The target was an anti-sigma factor antagonist from Streptosporangiaceae.

Target sequence: MRHQHLPGLSLIALAGEIDRTTSAQLADYVARVRRAGDHVVFDLTELRFLDSSGLRVLLMCAQACAAEGVQVHLAGARAAPARLLTTTGLGGHLPVHAEVEQAITAAVTQGG

Starting nanobody, numbered sequentially along the chain: EVQLVESGGGLVQAGGSLRLSCVASGIDIDLHSLAWYRQPPGNERDWVATIWLDSIKYADSVKGRFTVSRDNAKNTLYLQMNSLEPEDTATYYCWDKNFKIWGQGTLVTVSS

Computed backbone of the complex, before any changes:
């Protein structure tokens, strides 16, 4: 897991597998690196596996961000993670982008 | 195929209680934004309550009398309705925001 802070934005890159055995570690990492009041972009490009336990961590972050008037964006999902996002209908609830650059652009231009 | 089926409606005297159920199939409701709406006879659908993750919100007209809960093991959303009034007479619908899908509805009639 890696992160980068941009003006008003926390970019968090996930890699490998996120499941029930690793989701608590993800939650702790996100809580440590996310700046309050930032929009968040989760870069899922290097993520090979994501289940509902991991997705719940991302959605809890989205709920916290919504309370602060900012938004979570998901980007770059492939294979199994992409299928999970589709089968949960998540695009109807929060922004899902094909590429990280699209998510960054959307986060910077939304304000909020 | 995604489907929502409401049940538990019926005739009840003013001051009484009912519990409505919404059983989901084809989705895991744990991660979904779900809502109850109601449509009084001859009127439009009115928002009643929304549940998403740990957040529950209620319309002012039902606050303190209605309670939303979720049983993930049964994939079921509940609406507990207490202190019912004749104005609560309506067809009650559950709604999934992620897929924008309505159930068929269950009729609640509150007699004076």
């Amino acid at each position: 897991m890696r992160h980068q802070h941009l003006p008003g934005l926390s970019l968090i890159a996930l890699a490998g597998e996120i499941d029930r055995t690793t989701s608590a570690q993800l939650a702790d990492y996100v809580a440590r690196v996310r700046r309050a009041g930032d929009h968040v972009v989760f870069d899922l490009t290097e993520l090979r596996f994501l289940d509902s336990s991991g997705l719940r961590v991302l959605l809890m972050c989205a709920q916290a961000c919504a309370a602060e008037g900012v938004q979570v964006h998901l980007a770059g999902a492939r294979a199994a993670p992409a299928r999970l996002l589709t089968t949960t209908g998540l695009g109807g609830h929060l922004p899902v982008h094909a590429e990280v650059e699209q998510a960054i652009t959307a986060a910077v231009t939304q304000g909020g | 195929e995604v489907q929502l089926v409401e049940s538990g409606g019926g005739l009840v005297q003013a001051g009484g209680s009912l519990r409505l159920s919404c059983v989901a199939s084809g989705i895991d409701i744990d991660l979904h934004s779900l809502a109850w709406y109601r449509q009084p006879p001859g009127n439009e659908r009115d928002w009643v309550a929304t549940i998403w993750l740990d957040s529950i919100k209620y319309a002012d007209s039902v606050k303190g009398r209605f309670t939303v809960s979720r049983d993930n093991a049964k994939n079921t959303l509940y609406l507990q309705m207490n202190s019912l009034e004749p104005e609560d007479t309506a067809t009650y619908y559950c709604w999934d925001k992620n897929f924008k899908i309505w159930g068929q509805g269950t009729l609640v009639t509150v007699s004076s």

All structures and effects on binding described here were predicted by computation, and none was measured.

The first variant changed the binder's leucine 53 to phenylalanine. In CDR2 of the starting design, the initial parent, Leu53 lay against the target's helical Leu59, Met60 and Gln63. The variant was predicted to bind worse. It had no reliable pose, so contacts could not explain the result, though a rigid benzene ring may have fitted this surface less well than leucine.

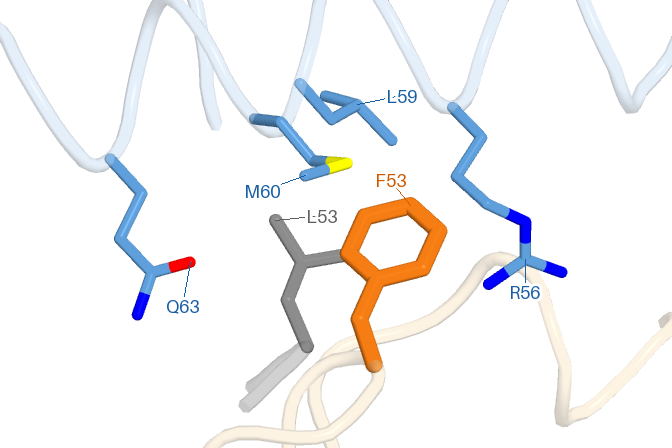
Leucine 53 to phenylalanine beside target Arg56, Leu59, Met60 and Gln63, with the old side chain gray, the new one orange and target residues blue. In every panel, a dashed line is a polar contact in that particular model; some don't hold up in repeat predictions, and the text doesn't count them.

Aspartate 54 to glycine in CDR2 was paired with phenylalanine 99 to asparagine in CDR3. Asp54 had formed a salt bridge with target Arg56, and Phe99 had rested on target Thr88 and Gly89. Predicted affinity was lower. The complex could not be modelled with confidence, and the cost could not be assigned to either replacement.

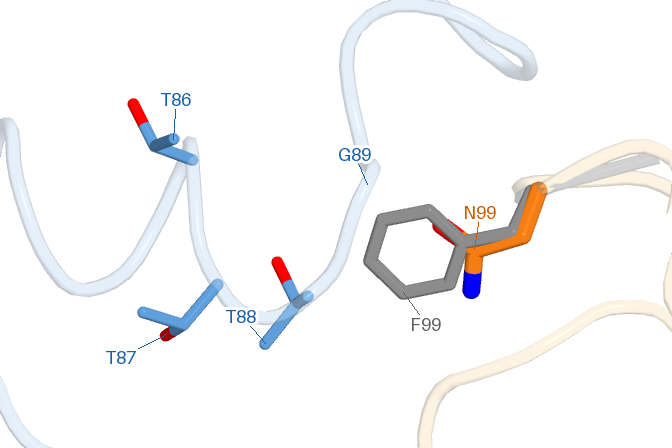
Phenylalanine 99 to asparagine, overlaid on the parent's pose, with target Thr86 through Gly89.

Another variant combined histidine 32 to arginine in CDR1 with lysine 97 to tryptophan in CDR3. His32 had hydrogen-bonded to the backbone of target Thr88, while Lys97 only grazed target Gly92 and His93. The result was a predicted loss. No dependable pose emerged; either larger side chain might have been hard to accommodate.

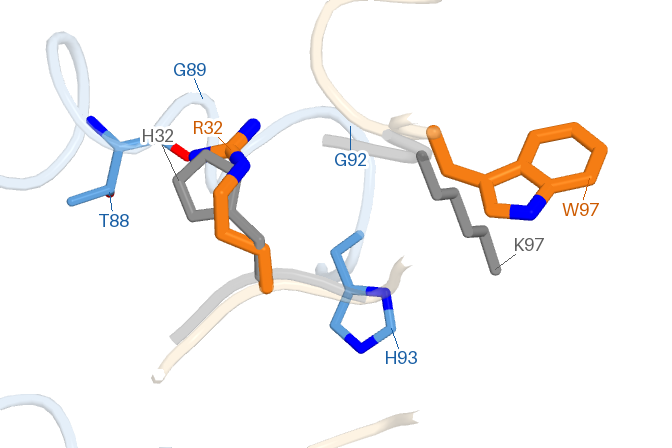
Histidine 32 to arginine and lysine 97 to tryptophan, overlaid on the parent's pose, near target Thr88, Gly89, Gly92 and His93.

Serine 33 to aspartate in CDR1 came with leucine 53 to tryptophan. Ser33 had touched target His93, and Leu53 the patch of Leu59, Met60 and Gln63. Predicted binding was far stronger, and this variant became the parent. Asp33 hydrogen-bonded to His93, while Trp53 covered target Arg56, Leu59 and Met60 and hydrogen-bonded to Gln63. Elsewhere, binder Asp28 engaged target Ser52 and Arg56, and Asp54 bonded to Gln63. The binder lost the contact of Leu31 with Leu59, the bond from His32 to Thr88 and the backbone bond from Trp52 to Gln63. An indole offers both a broad nonpolar face and a hydrogen-bond donor, which plausibly suited this mixed patch, but the two replacements shared the credit.

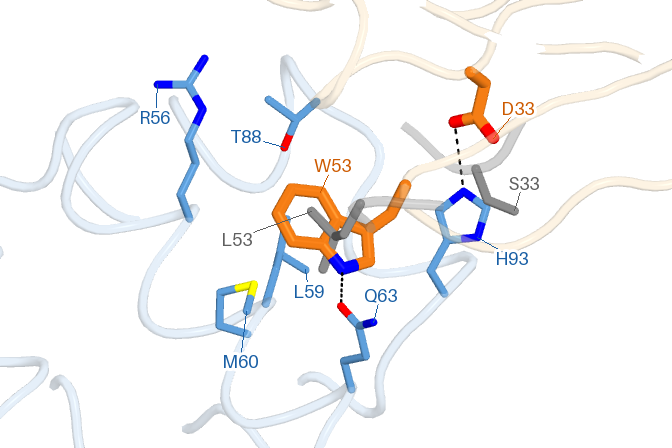
Serine 33 to aspartate and leucine 53 to tryptophan, with target Arg56, Leu59, Met60, Gln63, Thr88 and His93.

Tryptophan 53 to phenylalanine was then combined with aspartate 54 to glycine. Both old residues had hydrogen-bonded to target Gln63, and Trp53 had also covered the helix beside it. This variant was predicted to bind far worse and could not be placed reliably. Neither new side chain could form a hydrogen bond, which may have left Gln63 without partners.

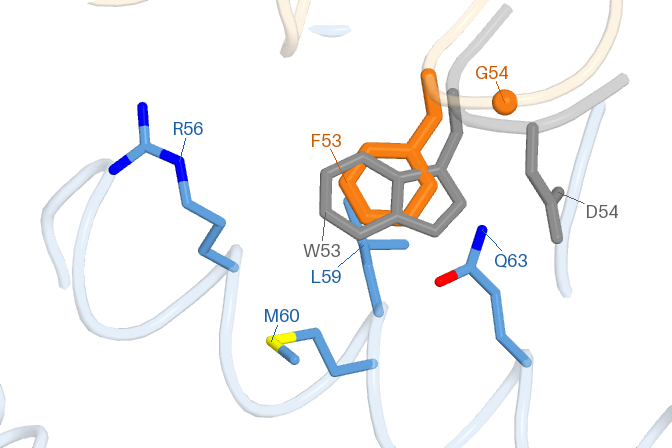
Tryptophan 53 to phenylalanine and aspartate 54 to glycine, near target Arg56, Leu59, Met60 and Gln63.

The same tryptophan 53 to phenylalanine replacement was tried with asparagine 98 to glycine in CDR3. Asn98 had touched target Thr88 and hydrogen-bonded to its backbone. There was a large predicted loss. Phe53 retained Leu59, Met60 and Gln63 as neighbors but lost Arg56 and the hydrogen bond. Gly98 only skimmed the target, while binder His32 and Asp33 gained bonds to the backbone of target Thr87 and Thr88, respectively. These apparently did not make up for what was removed.

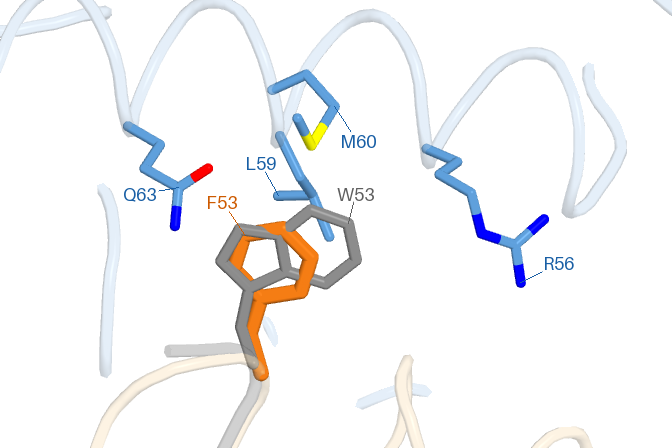
Tryptophan 53 to phenylalanine, with target Arg56, Leu59, Met60 and Gln63.

Next, aspartate 30 to glutamate in CDR1 accompanied tryptophan 53 to phenylalanine. Asp30 had made a salt bridge with target Arg56, which Trp53 also touched. Predicted affinity was much lower. The pose was uncertain, and since both replacements altered partners of Arg56, either could have been responsible.

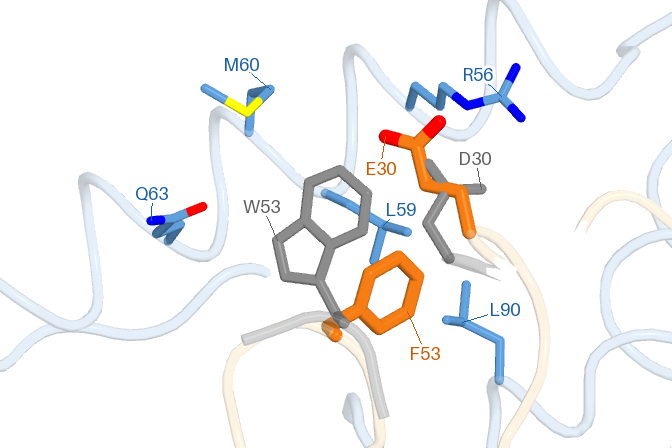
Aspartate 30 to glutamate and tryptophan 53 to phenylalanine, overlaid on the parent's pose, with target Arg56, Leu59, Met60 and Gln63.

Tryptophan 53 to phenylalanine was also made alone, removing the indole that spanned target Arg56, Leu59, Met60 and Gln63. Predicted binding was far weaker, with no trustworthy pose. This replacement was therefore enough for a large predicted loss, and the preceding three variants said little about its companions. Aromatic character alone did not suffice; the indole's shape and donor probably mattered.

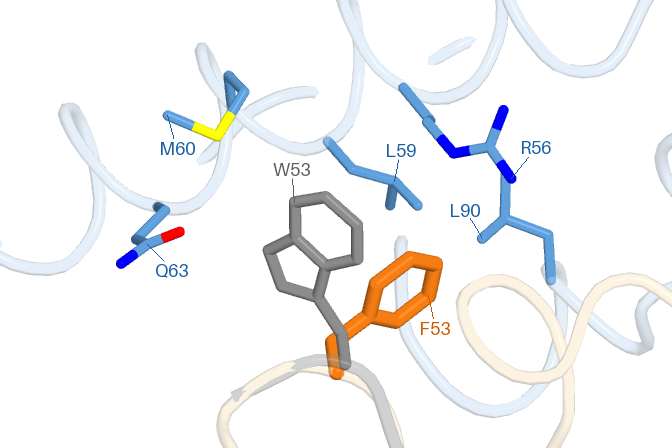
Tryptophan 53 to phenylalanine, overlaid on the parent's pose, with target Arg56, Leu59, Met60, Gln63 and Leu90.

Leucine 31 to phenylalanine in CDR1 was paired with asparagine 98 to threonine. Leu31 had sat against target Ser52, Leu55 and Arg56, and Asn98 had bonded to the Thr88 backbone. The pair was predicted to bind much worse, and its placement was unresolved. A ring at 31 or a branched side chain at 98 might have crowded the interface.

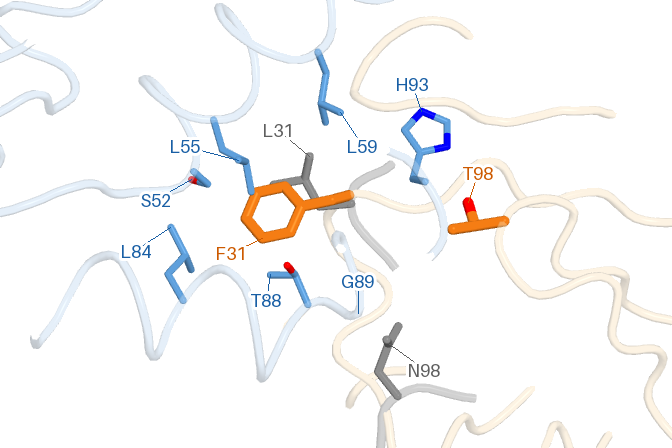
Leucine 31 to phenylalanine and asparagine 98 to threonine, with target Ser52, Leu55, Leu59, Thr88 and Gly89.

Aspartate 30 to glutamate, on its own, lengthened the side chain that formed a salt bridge with target Arg56. It brought a large predicted loss, and no credible pose was found. Because the charge was unchanged, the position seemed to depend on aspartate's shorter reach or its influence on loop shape.

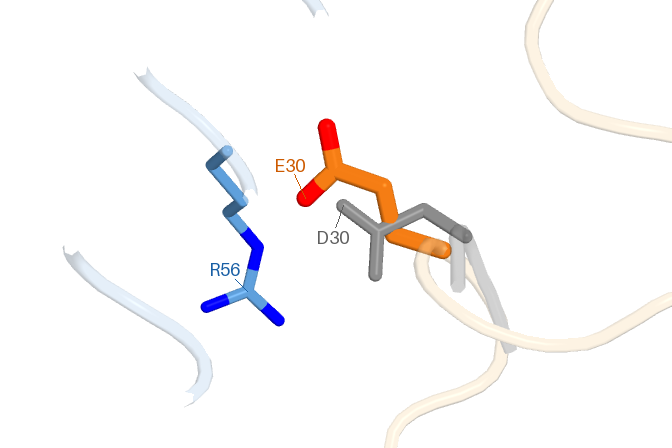
Aspartate 30 to glutamate, overlaid on the parent's pose, beside target Arg56.

Asparagine 98 to glycine was combined with phenylalanine 99 to asparagine. In the parent, Asn98 bonded to the backbone of target Thr88, and Phe99 lay against target Thr87. Predicted affinity was higher, and both replacements were carried forward in a new parent. Gly98 only brushed Thr86, Thr87 and Gly89, and Asn99 kept the Thr87 contact. Binder His32 now touched Thr88 and bonded to the Thr87 backbone, Asp33 made a backbone-to-backbone bond with Thr88, and Asp28 lost its salt bridge to Arg56. The same new bonds had appeared in the earlier Gly98 variant, suggesting that glycine let CDR1 settle against the target, although neither replacement was tested alone.

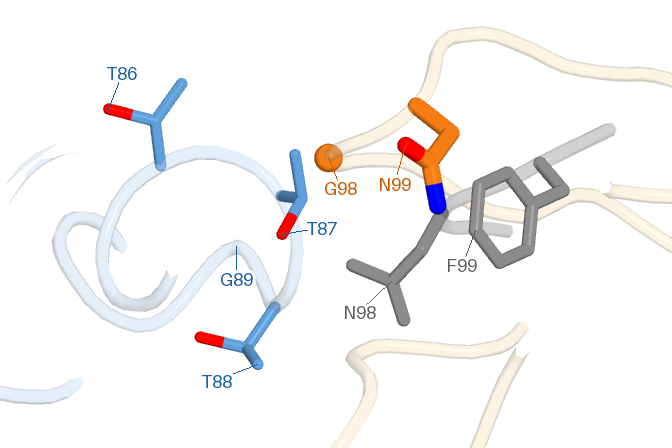
Asparagine 98 to glycine and phenylalanine 99 to asparagine, with target Thr86 through Gly89.

Aspartate 54 to glutamate came with glycine 98 to alanine. Asp54 had hydrogen-bonded to target Gln63, and Gly98 had lain lightly by target Thr86, Thr87 and Gly89. Predicted binding was weaker. Glu54 scarcely reached Gln63, and Ala98 made only faint contacts. Binder Asp28 regained its salt bridge, but the bonds from His32 and Asp33 to the target backbone disappeared, as did the contact of Asn99 with Thr87. Even a methyl group at 98 may have disturbed that arrangement, though Glu54 could have contributed.

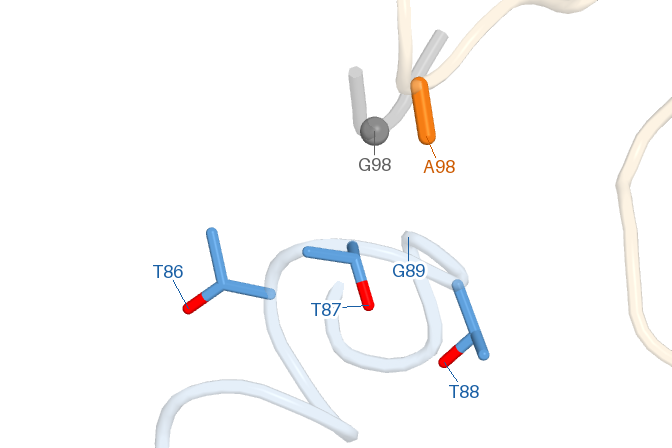
Glycine 98 to alanine, with target Thr86 through Gly89.

Leucine 31 to isoleucine was joined by glycine 98 to lysine. Leu31 had touched target Ser52 and Arg56, while Gly98 bordered target Thr87. The variant was predicted to bind far worse. Without a reliable pose the cause stayed open, although a long, charged side chain at 98 was a plausible obstacle.

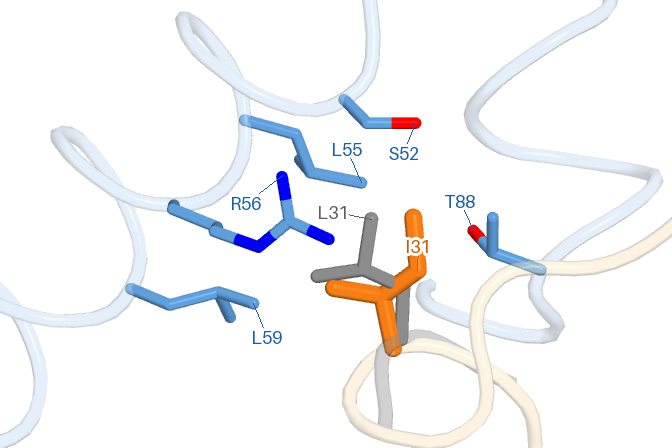
Leucine 31 to isoleucine, with target Ser52, Leu55, Arg56, Leu59 and Thr88.

Aspartate 30 to proline was paired with tryptophan 52 to alanine in CDR2. Asp30 had held the salt bridge to target Arg56, and Trp52 had rested on target Leu59, Leu90 and His93. Predicted affinity was far lower, and the binding mode was undetermined. Losing either the charge pair or the large nonpolar surface could have accounted for this.

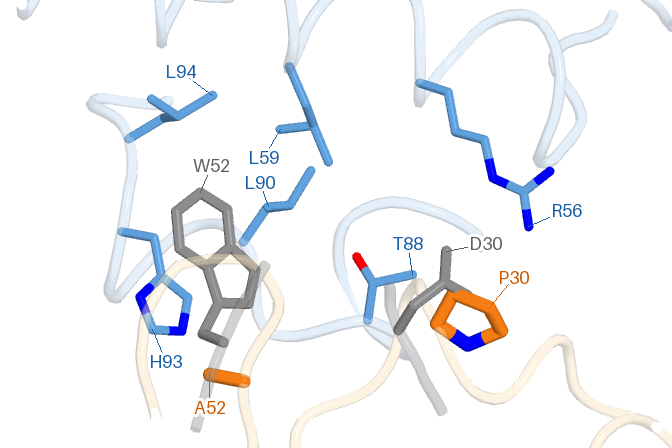
Aspartate 30 to proline and tryptophan 52 to alanine, with target Arg56, Leu59, Leu90, His93 and Leu94.

Aspartate 33 to threonine was tried with tryptophan 52 to tyrosine. Both old residues had contacted target His93, with Asp33 also bonding to the Thr88 backbone and Trp52 reaching Leu59 and Leu90. A large predicted loss followed, with no convincing pose. Threonine lacks the carboxylate and tyrosine has a smaller ring system, so either may have loosened the hold around His93.

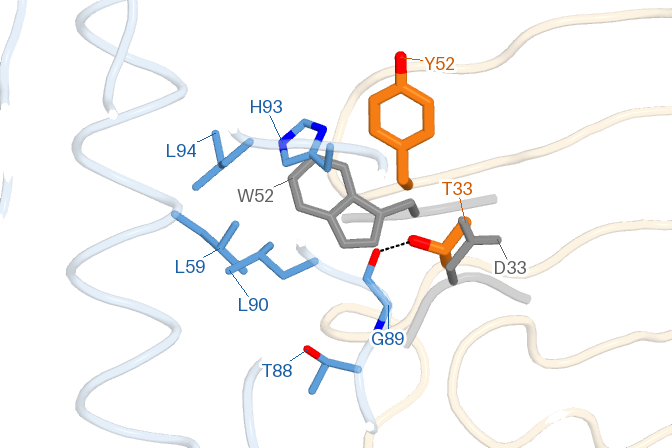
Aspartate 33 to threonine and tryptophan 52 to tyrosine, with target Leu59, Thr88, Leu90, His93 and Leu94.

Leucine 31 to valine, made alone, shortened a side chain that lay against target Ser52 and Arg56. This variant was predicted to bind better and became the parent. Val31 instead contacted target Leu55 and Leu59, and binder Asp28 gained close contact with Ser52. The compact side chain had probably found a better match among nonpolar neighbors.

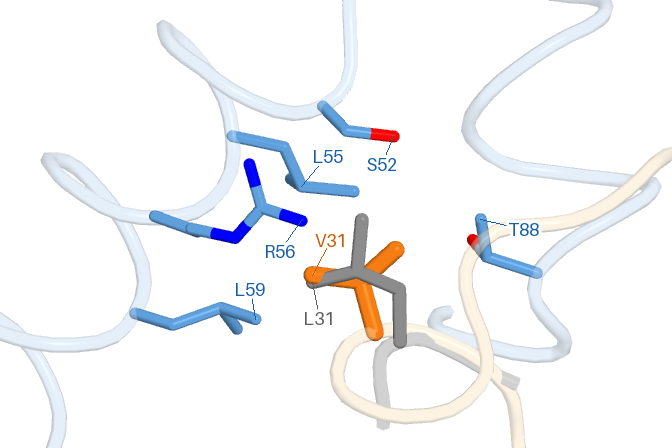
Leucine 31 to valine, with target Ser52, Leu55, Arg56, Leu59 and Thr88.

Aspartate 54 to glutamine altered a residue that touched and hydrogen-bonded to target Gln63. Predicted affinity was essentially unchanged, and the parent was retained. Gln54 made only glancing contact with Gln63, suggesting that neither the bond nor the charge at 54 contributed much in this design.

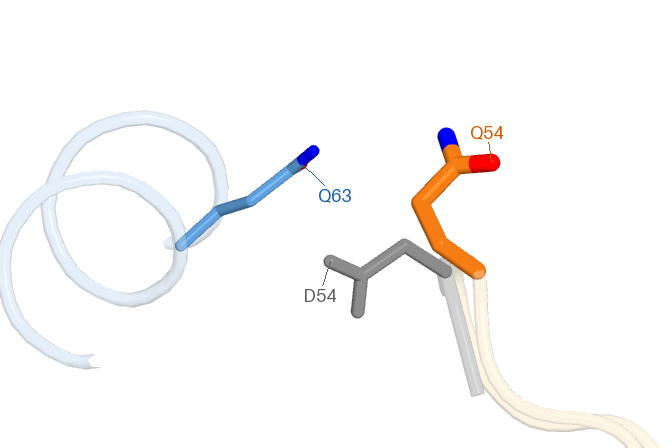
Aspartate 54 to glutamine, beside target Gln63.

Tryptophan 53 to leucine restored the starting residue where the indole had covered target Arg56, Leu59 and Met60 and bonded to Gln63. Predicted binding was weaker. Leu53 touched only Leu59 and Gln63, without the hydrogen bond. Binder Asp33 gained contact with target Gly89, but Trp52 lost target Leu94 and Asp54 no longer lay closely against Gln63. Tryptophan thus appeared to contribute in its own right, perhaps also by positioning its neighbors.

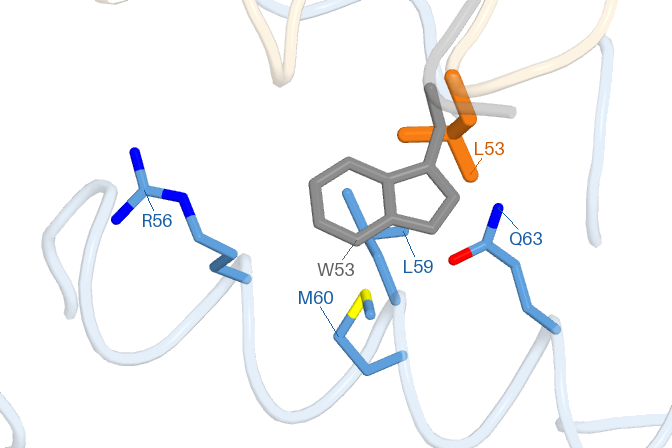
Tryptophan 53 to leucine, with target Arg56, Leu59, Met60 and Gln63.

Glycine 98 to isoleucine added a branched side chain where the binder had just skirted target Thr86, Thr87 and Gly89. Predicted affinity was much lower. Ile98 pressed against Thr87 and Gly89, but binder Trp52 lost Leu94 and Asp54 lost close contact with Gln63. Bulk here probably shifted the binder enough to loosen CDR2.

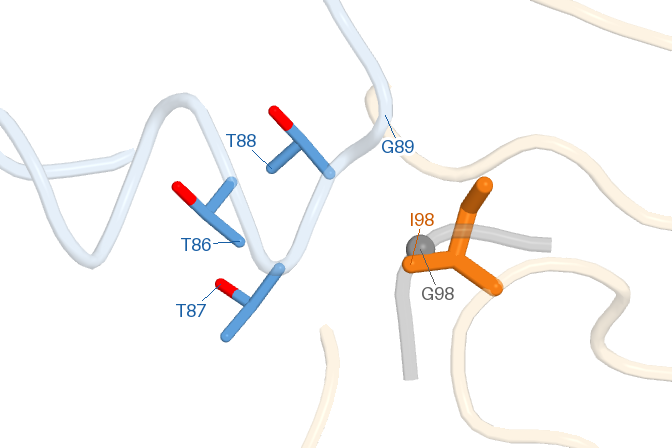
Glycine 98 to isoleucine, with target Thr86 through Gly89.

The best design overall carried Val31, Asp33, Trp53, Gly98 and Asn99. It was predicted to bind far better than the starting nanobody, and its interface was modelled with confidence.

Final sequence: EVQLVESGGGLVQAGGSLRLSCVASGIDIDVHDLAWYRQPPGNERDWVATIWWDSIKYADSVKGRFTVSRDNAKNTLYLQMNSLEPEDTATYYCWDKGNKIWGQGTLVTVSS

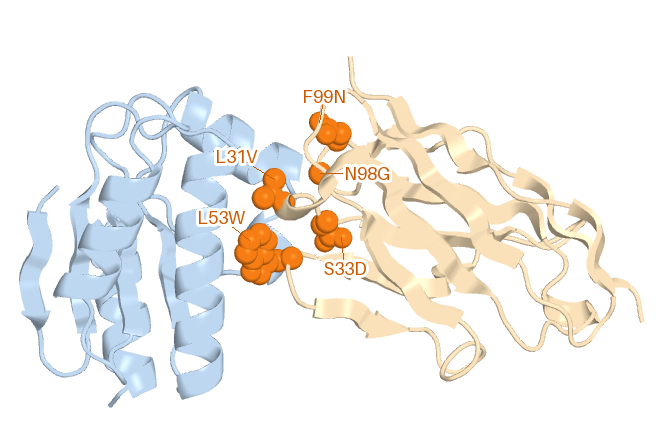
The final complex, with the target pale blue, the binder pale orange and side chains that differ from the start as orange spheres.

The predictions favored a binder that engaged two parts of this target. Along the helix from Ser52 to Gln63, they favored tryptophan at binder position 53, covering Arg56, Leu59 and Met60 and bonding to Gln63; a short aspartate at 30, paired with Arg56; and a compact valine at 31, against Leu55 and Leu59. Binder Asp28 added a bond to Ser52, while position 54 accepted aspartate or glutamine.

Around target Thr87 to Leu94, the favored arrangement had binder His32 and Asp33 bonding to the target backbone, Asp33 also bonding to His93, and Trp52 bridging Leu59, His93 and Leu94. Glycine at 98 appeared to leave room for this, with Asn99 beside Thr87. Positions 32, 33, 52 and 99 were changed only in pairs, so their individual requirements remained less certain. The clearest things to avoid, according to the predictions, were phenylalanine or leucine in place of Trp53, glutamate at 30 and a bulky side chain at 98.